# Fitting an antibody to a greasy patch with a charged rim

How can one antibody cover a greasy patch while satisfying the polar groups beside it? The site considered here, on a Colwelliaceae regulator of ribonuclease activity B domain-containing protein, is mostly helical and places leucines and a tyrosine near amides and positive charges. Burying nonpolar surface generally helps binding, whereas burying a polar group without a partner carries a cost.

All structures here are computer models of the target and binder together, and every outcome is predicted from them rather than measured.

Target sequence: MQNTSKTASTARDMAKFPTDSNGNMLWHMALEGDDLNRPREIQFSVIFSSQELALKFGEILLANNQKLSFCPYLENPEHPWEITAYPEMPASYDNIIGYQMLLENQARKFDGIYDGWYCPPQNL

Starting antibody Fv: VH: EVQLVQSGAEVKKPGESLKISCKGSGYTFTDYWIGWVRQMPGKGLEWMGDIYPDNSATYYSEKFKVQVTISADKSISTAYLQWSSLKASDTAMYYCARRTIEDPDPFDYWGQGTLVTVSS VL: DIVMTQTPLSLSVTPGQPASISCRSSQSLTQFGFELFLHWYLQKPGQSPQLLIYETSNRFEGVPDRFSGSGSGTDFTLKISRVEAEDVGVYYCMQTYQLPLTFGQGTKVEIK

Predicted complex (target, then binder):
């Protein structure tokens, strides 16, 4: 349940956990005991207006040996096709931002929209 | 069809100024970077700098940063490379080339080149 | 700056025979396991450079399938399966991993 005084243990390092949405999510994971330095599969989603555009983007990932999934995306009628990439890496802020930028740069060739990331927590 | 058409060959003396041009057609000019590449006689290719004509964002190789000015006039789909004071060592072929707005894409189409000869 | 080193600098090939050109970078061009930042150009005699291969292994439009690219990290290769007379010229690799953009010194391909 609780194990230590809050005054002793929970200062947020703003360099590792900036106050944007990505930094807030990573800080939350760290507070819950996740060892963010441990590599894990992280899911990055990109959504597309057509199946053809999504599959062309997916070909870049496959050519670079990047694990992916392809499925319908029901939450956005104008972009109903989703490619999810599954890189294995530590869940650091720099890795999240760097990989997002790599995906966004490639997805723009096919009018793809970055739709966020997720990974299950990794406890000690 | 995508075309980049450069201004004609130049013969100049040291100390003179020069502005050469690169006109794009067959595509939306403001959607692409225009880069300038130098090729000295009998030598390889050297990147000089890029410009994004939509907002005039400009990046220079340090080697060329103080030697040339890169500019564009998007109303006429034209990029420029200019010297305020030419040197004999500026004798070279100069190419313009375009690349997509998504860095780090390669140059896909090139101009025909402008030969600049600087001699006393 | 990333230094791009090509070998050989000159290559004389019998028509119909294969050719192979190596490009080595002074640092890895891999980003998150992706090989997107190494490209190949051909400059035929008297012509502008033309894009052949982009992102390590993708042929640009109109490029014959006898051209192929491969590699990873710091080591990249352009292969021509059967050299033809129209393939003569100087081949350059180029990296777009970081500024300044840099080219290899070039490989001149001739027919013997």
């Amino acid at each position: 349940m609780q194990n230590t005084s809050k005054t002793a243990s929970t200062a947020r390092d703003m360099a590792k956990f900036p106050t944007d949405s990505n930094g807030n999510m990573l800080w939350h994971m760290a507070l819950e005991g996740d060892d963010l330095n441990r590599p894990r599969e992280i899911q990055f989603s990109v959504i597309f207006s057509s199946q053809e555009l999504a599959l062309k983007f997916g070909e870049i990932l496959l050519a670079n040996n990047q694990k992916l999934s392809f499925c319908p995306y029901l939450e956005n009628p104008e972009h109903p096709w989703e490619i999810t990439a599954y890189p294995e890496m530590p869940a650091s802020y720099d890795n999240i931002i760097g990989y997002q930028m790599l995906l966004e740069n490639q997805a723009r060739k096919f009018d793809g929209i970055y739709d966020g990331w997720y990974c299950p927590p990794q406890n000690l | 069809e995508v075309q980049l058409v450069q201004s004609g060959a130049e013969v100049k003396k040291p100390g003179e100024s020069l502005k050469i041009s690169c006109k794009g057609s067959g595509y939306t000019f403001t959607d692409y970077w225009i880069g300038w590449v130098r090729q000295m006689p009998g030598k390889g290719l050297e990147w000089m700098g890029d410009i994004y004509p939509d907002n005039s964002a400009t990046y220079y190789s340090e080697k060329f940063k103080v030697q040339v000015t890169i500019s564009a006039d998007k109303s006429i789909s034209t990029a420029y490379l200019q010297w305020s004071s030419l040197k004999a060592s500026d004798t070279a072929m100069y190419y313009c080339a375009r690349r997509t707005i998504e860095d780090p894409d390669p140059f896909d189409y090139w101009g025909q080149g402008t030969l600049v000869t600087v001699s006393s | 700056d990333i230094v791009m080193t090509q070998t050989p600098l000159s290559l004389s090939v019998t028509p119909g025979q294969p050719a192979s050109i190596s490009c080595r970078s002074s640092q890895s061009l891999t980003q998150f396991g992706f090989e997107l930042f190494l490209h190949w150009y051909l400059q035929k005699p008297g012509q502008s450079p033309q894009l052949l291969i982009y992102e390590t292994s993708n042929r640009f439009e109109g490029v014959p399938d006898r051209f192929s690219g491969s590699g990873s990290g710091t080591d990249f290769t352009l292969k021509i399966s059967r050299v033809e007379a129209e393939d003569v010229g100087v081949y350059y690799c180029m990296q777009t991993y970081q500024l300044p953009l840099t080219f290899g010194q070039g490989t001149k391909v001739e027919i013997k």

Residues are numbered sequentially along each chain. Each candidate is built from and compared with the parent, the best design so far.

## 1. Heavy-chain D103N/light-chain F34H

Q: What happens when an acid becomes an amide and a phenyl ring becomes an imidazole?

A: Heavy-chain D103N/light-chain F34H is strongly disfavored by the calculation. In the parent, D103 makes a backbone hydrogen bond to target N105, and F34 nestles among target L61, N64, Q66, Y99 and L102. The candidate cannot be placed reliably. Disturbed ring packing is a plausible cause, but the edits are not separated here.

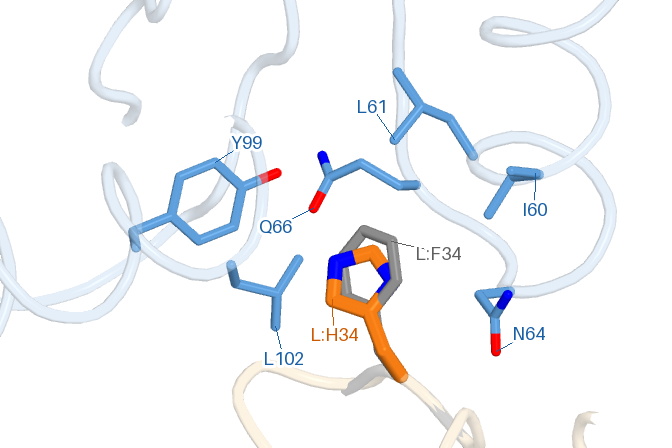
Light-chain F34H is overlaid on the parent's pose, with the old side chain gray, the new one orange, and target residues including L61, Y99 and L102 blue. These views use one predicted model apiece and draw its polar contacts as dashes; some don't hold up in repeat predictions, and the text doesn't count them.

## 2. Heavy-chain D103S

Q: How does a small, neutral serine compare with aspartate?

A: The calculation rates D103S about level with the parent. The backbone hydrogen bond to target N105 fades to a marginal contact, suggesting that it contributes little.

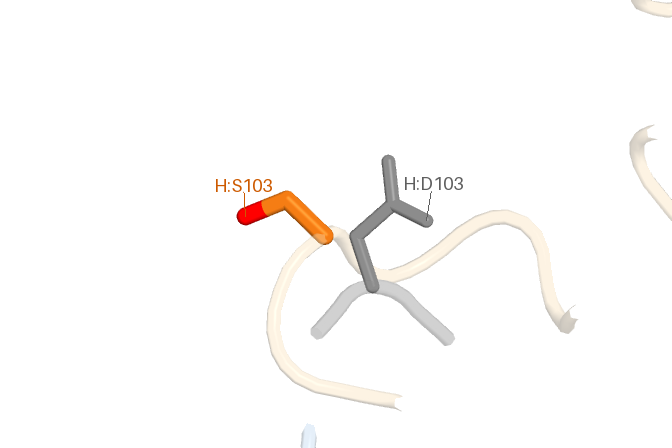
Heavy-chain D103S is shown with no target residue close enough to draw.

## 3. Light-chain G33S

Q: What follows from giving this glycine a side chain?

A: G33S is neither favored nor disfavored. Glycine only grazes target N64, while serine hydrogen-bonds to its backbone. The new bond may merely replace one with water.

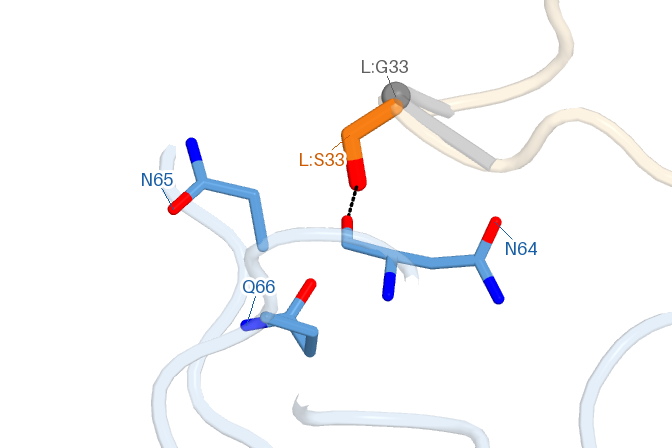
Light-chain G33S appears beside target N64, N65 and Q66.

## 4. Light-chain F32M

Q: Can methionine stand in for phenylalanine?

A: The calculation heavily disfavors F32M. The parent's ring lies against target M89, N95, G98, Y99 and L102, and methionine yields no dependable complex. Hydrophobicity alone seems insufficient without the ring's rigid, flat shape.

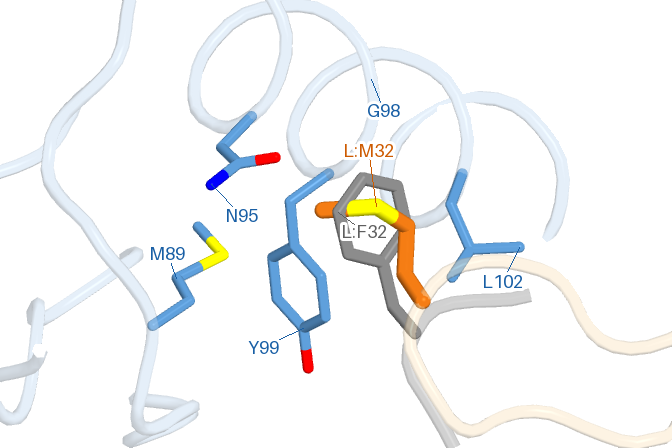
Light-chain F32M is shown with target M89, N95, G98, Y99 and L102.

## 5. Heavy-chain E102Y

Q: What does exchanging an acid for an aromatic ring do?

A: E102Y is favored by the calculation and joins the parent. Glutamate touches target N105 and R108, forming a salt bridge with the latter; tyrosine simply rests against R108. Aromatic rings pair well with arginine's flat, charged end, which may outweigh the lost bridge.

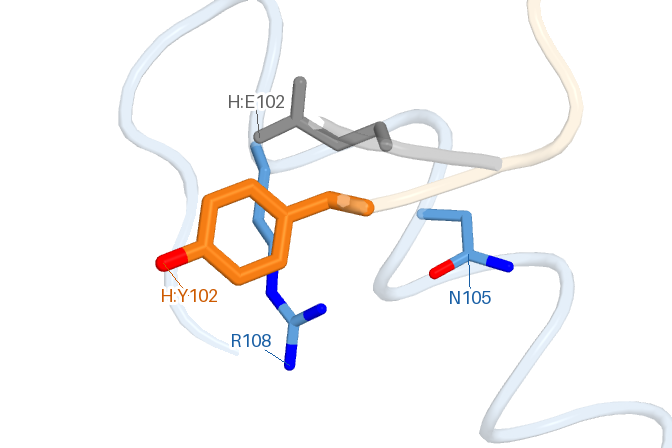
Heavy-chain E102Y appears with target N105 and R108.

## 6. Light-chain F34K

Q: How does lysine fare in place of this ring?

A: F34K is disfavored by a wide margin. Phenylalanine's contacts, including target L61, Y99 and L102, give way to an uncertain docking. A flexible, charged side chain probably suits these nonpolar neighbors poorly.

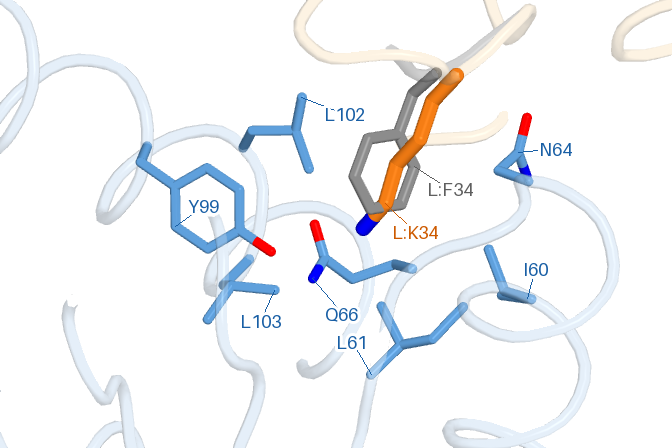
Light-chain F34K is overlaid on the parent's pose near target L61, Y99 and L102.

## 7. Heavy-chain D103Y

Q: What about a second tyrosine beside the first?

A: D103Y leaves the prediction essentially unchanged. In this parent, aspartate touches target N105, hydrogen-bonds to Q106 and forms a salt bridge with K109. Tyrosine keeps no consistent contact, so those interactions appear dispensable.

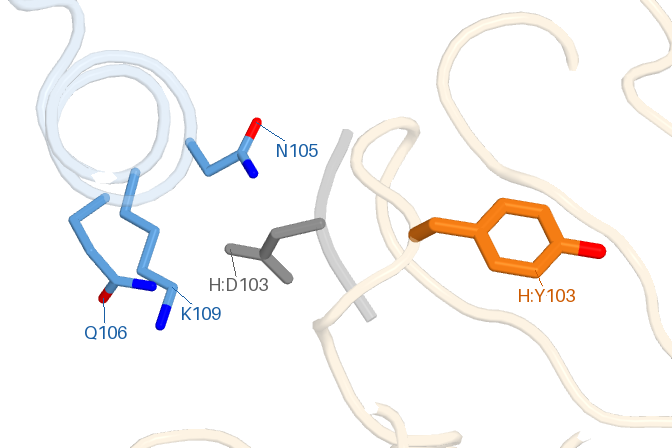
Heavy-chain D103Y is shown with target N105, Q106 and K109.

## 8. Light-chain F32V

Q: Is a compact, branched hydrophobe suitable here?

A: F32V is sharply disfavored by the calculation. No trustworthy arrangement emerges, probably because valine is too short to cover the surface that phenylalanine spans across target M89, Y99 and L102.

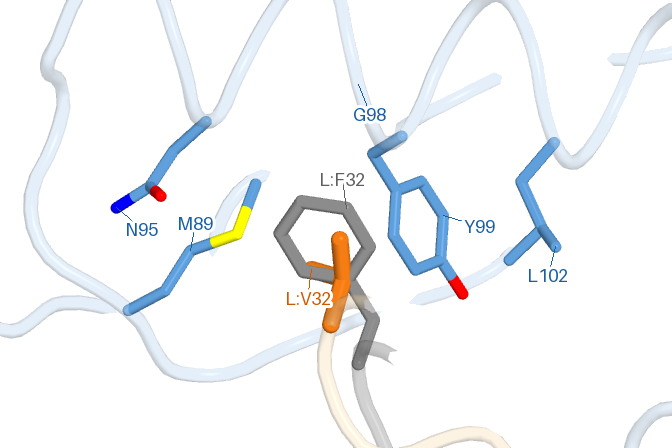
Light-chain F32V appears among target M89, N95, G98, Y99 and L102.

## 9. Light-chain G33V

Q: What does valine do one position along?

A: The calculation is largely indifferent to G33V. Glycine's faint contact with target N64 gives way to packing against Q66, while light-chain F32 loses its contact with target L102. Gain and loss may cancel.

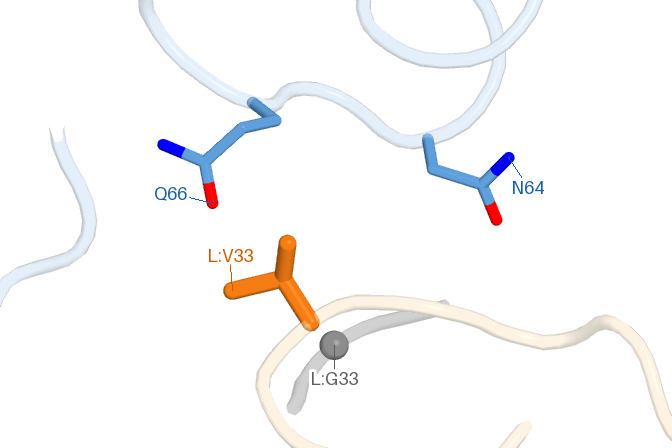
Light-chain G33V is shown beside target N64 and Q66.

## 10. Light-chain Q31L

Q: How does leucine compare with glutamine?

A: The calculation favors Q31L, and it is carried forward. Glutamine presses against target L102, whereas leucine only brushes it in this model, so the contacts do not explain the gain.

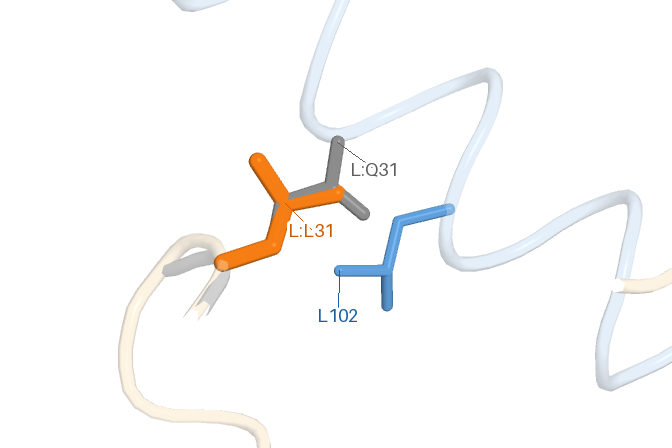
Light-chain Q31L appears next to target L102.

## 11. Heavy-chain Y102S/P104N

Q: What happens when two small polar residues replace tyrosine and proline in CDR-H3?

A: Y102S/P104N is favored, and both edits enter the parent. Tyrosine leans on target R108; serine instead hydrogen-bonds to the backbone of target N105 and touches N105 and K109. Proline hardly reaches target Q106, while asparagine hydrogen-bonds to both N105 and Q106. Target R108 also gains packing from heavy-chain I101 and a salt bridge from heavy-chain D103. The loop seems to fit better as a whole, though this candidate cannot divide the credit.

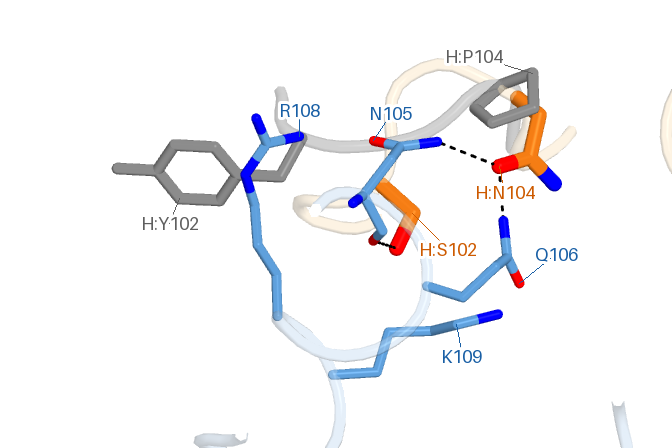
Heavy-chain Y102S/P104N is shown with target N105, Q106, R108 and K109.

## 12. Heavy-chain T100D

Q: What is the effect of another acid in this loop?

A: T100D is favored by the calculation and is kept. Threonine skims target K109, whereas aspartate settles against it, and heavy-chain I101 gains a backbone hydrogen bond to target R108. Charge attraction plausibly helps, although D100 forms no modelled salt bridge.

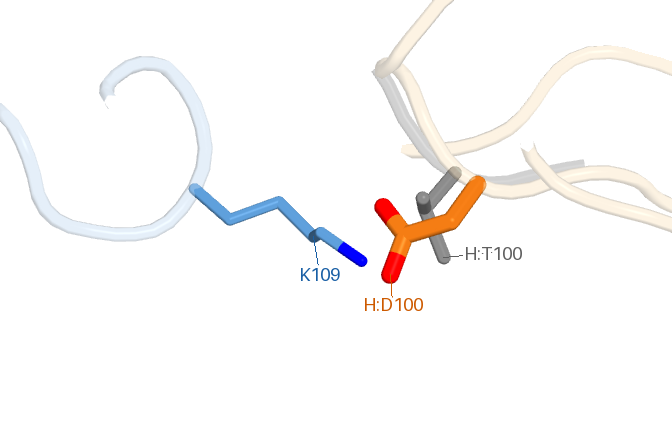
Heavy-chain T100D appears beside target K109.

## 13. Heavy-chain D105Q

Q: Can a neutral amide replace this acid?

A: The calculation disfavors D105Q. The salt bridge to target K109 dwindles to a glancing contact, and heavy-chain D100 also loses its packing there. Negative charge at this position appears to help hold the lysine.

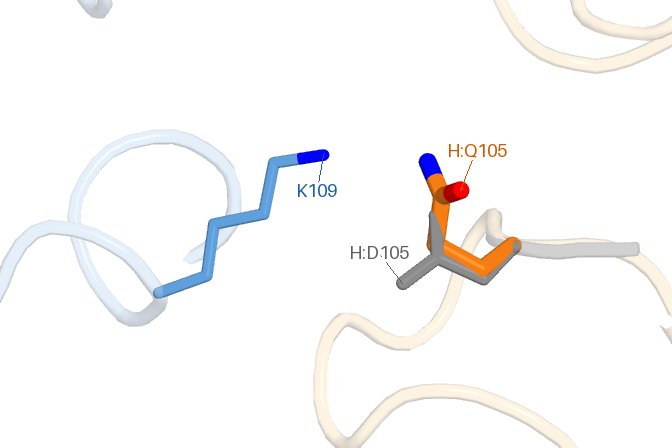
Heavy-chain D105Q is shown with target K109.

## 14. Heavy-chain D100A/S102Q

Q: What comes of shortening one side chain and lengthening another?

A: D100A/S102Q is disfavored. Alanine gives up aspartate's contact with target K109. Glutamine touches target N105 and K109 and hydrogen-bonds to the lysine, but lacks serine's bond to the N105 backbone. Either edit, or both, could be responsible.

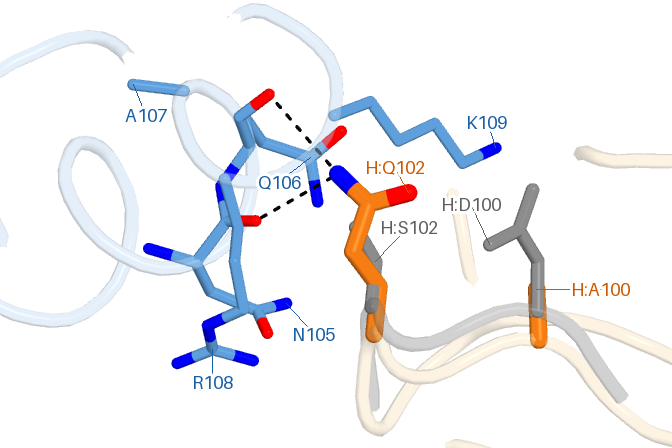
Heavy-chain D100A/S102Q appears alongside target N105 through K109.

## 15. Light-chain F34N

Q: How does a small, uncharged amide fare here?

A: The calculation strongly disfavors F34N. With phenylalanine no longer bridging target L61, Y99 and L102, the model finds no convincing placement. As with lysine, loss of the large nonpolar ring is the likely cause.

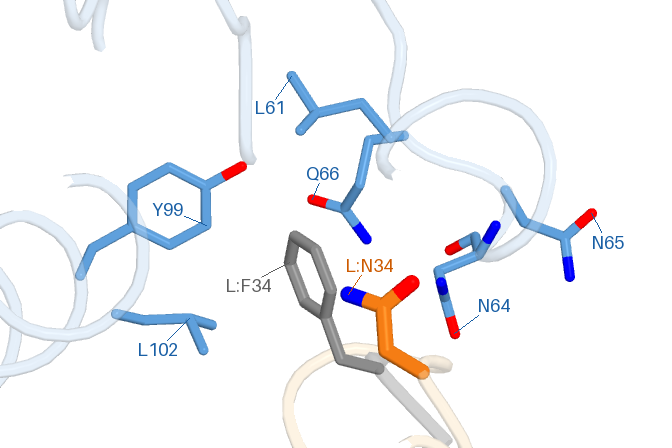
Light-chain F34N is overlaid on the parent's pose near target L61, N64, Y99 and L102.

## 16. Heavy-chain S102Y

Q: What happens when tyrosine returns to the edited loop?

A: S102Y is disfavored by the calculation. Tyrosine lies against target N105 and R108 but forfeits serine's bond to the N105 backbone. Heavy-chain I101 loses its hold on target R108, and heavy-chain D100 on target K109, although light-chain E55 gains a salt bridge to that lysine. Tyrosine outranks glutamate in the earlier loop, but serine seems to fit this one better.

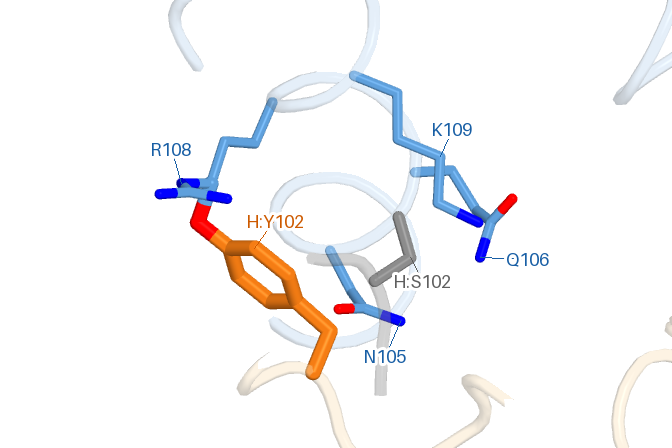
Heavy-chain S102Y is shown with target N105, Q106, R108 and K109.

## 17. Heavy-chain D105L/light-chain G33T

Q: How do a leucine in CDR-H3 and a threonine in CDR-L1 combine?

A: Heavy-chain D105L/light-chain G33T is disfavored. Threonine hydrogen-bonds to the backbone of target N64, which glycine only grazes, but leucine cannot keep the salt bridge to target K109. Heavy-chain D100, I101 and D103 also lose contacts. D105L is the likelier cause, given D105Q and the neutral edits at G33, though neither edit is tested alone.

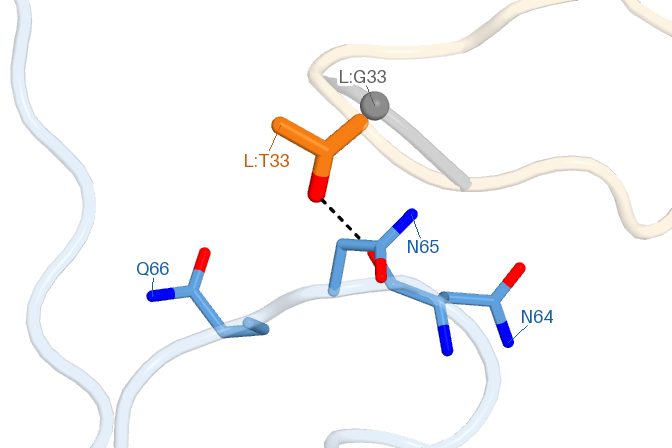
Light-chain G33T appears beside target N64, N65 and Q66.

## What this target asks of a binder

The best design is candidate 12, which the calculation strongly favors over the start. It carries heavy-chain T100D/E102S/P104N and light-chain Q31L.

Final sequence: VH: EVQLVQSGAEVKKPGESLKISCKGSGYTFTDYWIGWVRQMPGKGLEWMGDIYPDNSATYYSEKFKVQVTISADKSISTAYLQWSSLKASDTAMYYCARRDISDNDPFDYWGQGTLVTVSS VL: DIVMTQTPLSLSVTPGQPASISCRSSQSLTLFGFELFLHWYLQKPGQSPQLLIYETSNRFEGVPDRFSGSGSGTDFTLKISRVEAEDVGVYYCMQTYQLPLTFGQGTKVEIK

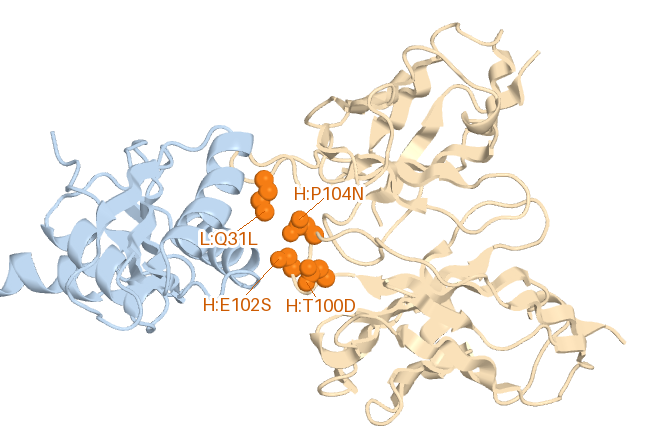
The whole final complex is shown with the target pale blue, the binder pale orange, and side chains that differ from the start as orange spheres.

The predictions favor phenylalanines at light-chain 32 and 34, covering the patch around target Y99 and L102. Smaller, flexible or polar replacements are best avoided, as every candidate lacking either ring falls far behind. Leucine is preferred to glutamine at light-chain 31, while position 33 tolerates serine or valine without benefit.

Along target N105, Q106, R108 and K109, the predictions favor a polar, acidic heavy-chain loop: aspartates at 100 and 105 facing the lysine, and a small serine at 102 bonding to the target backbone. Asparagine at 104 adds hydrogen bonds, though it is never tested alone, and position 103 is tolerant in the earlier parents. Avoid removing the charge at heavy-chain 105 or restoring bulk at 102 once this network has formed.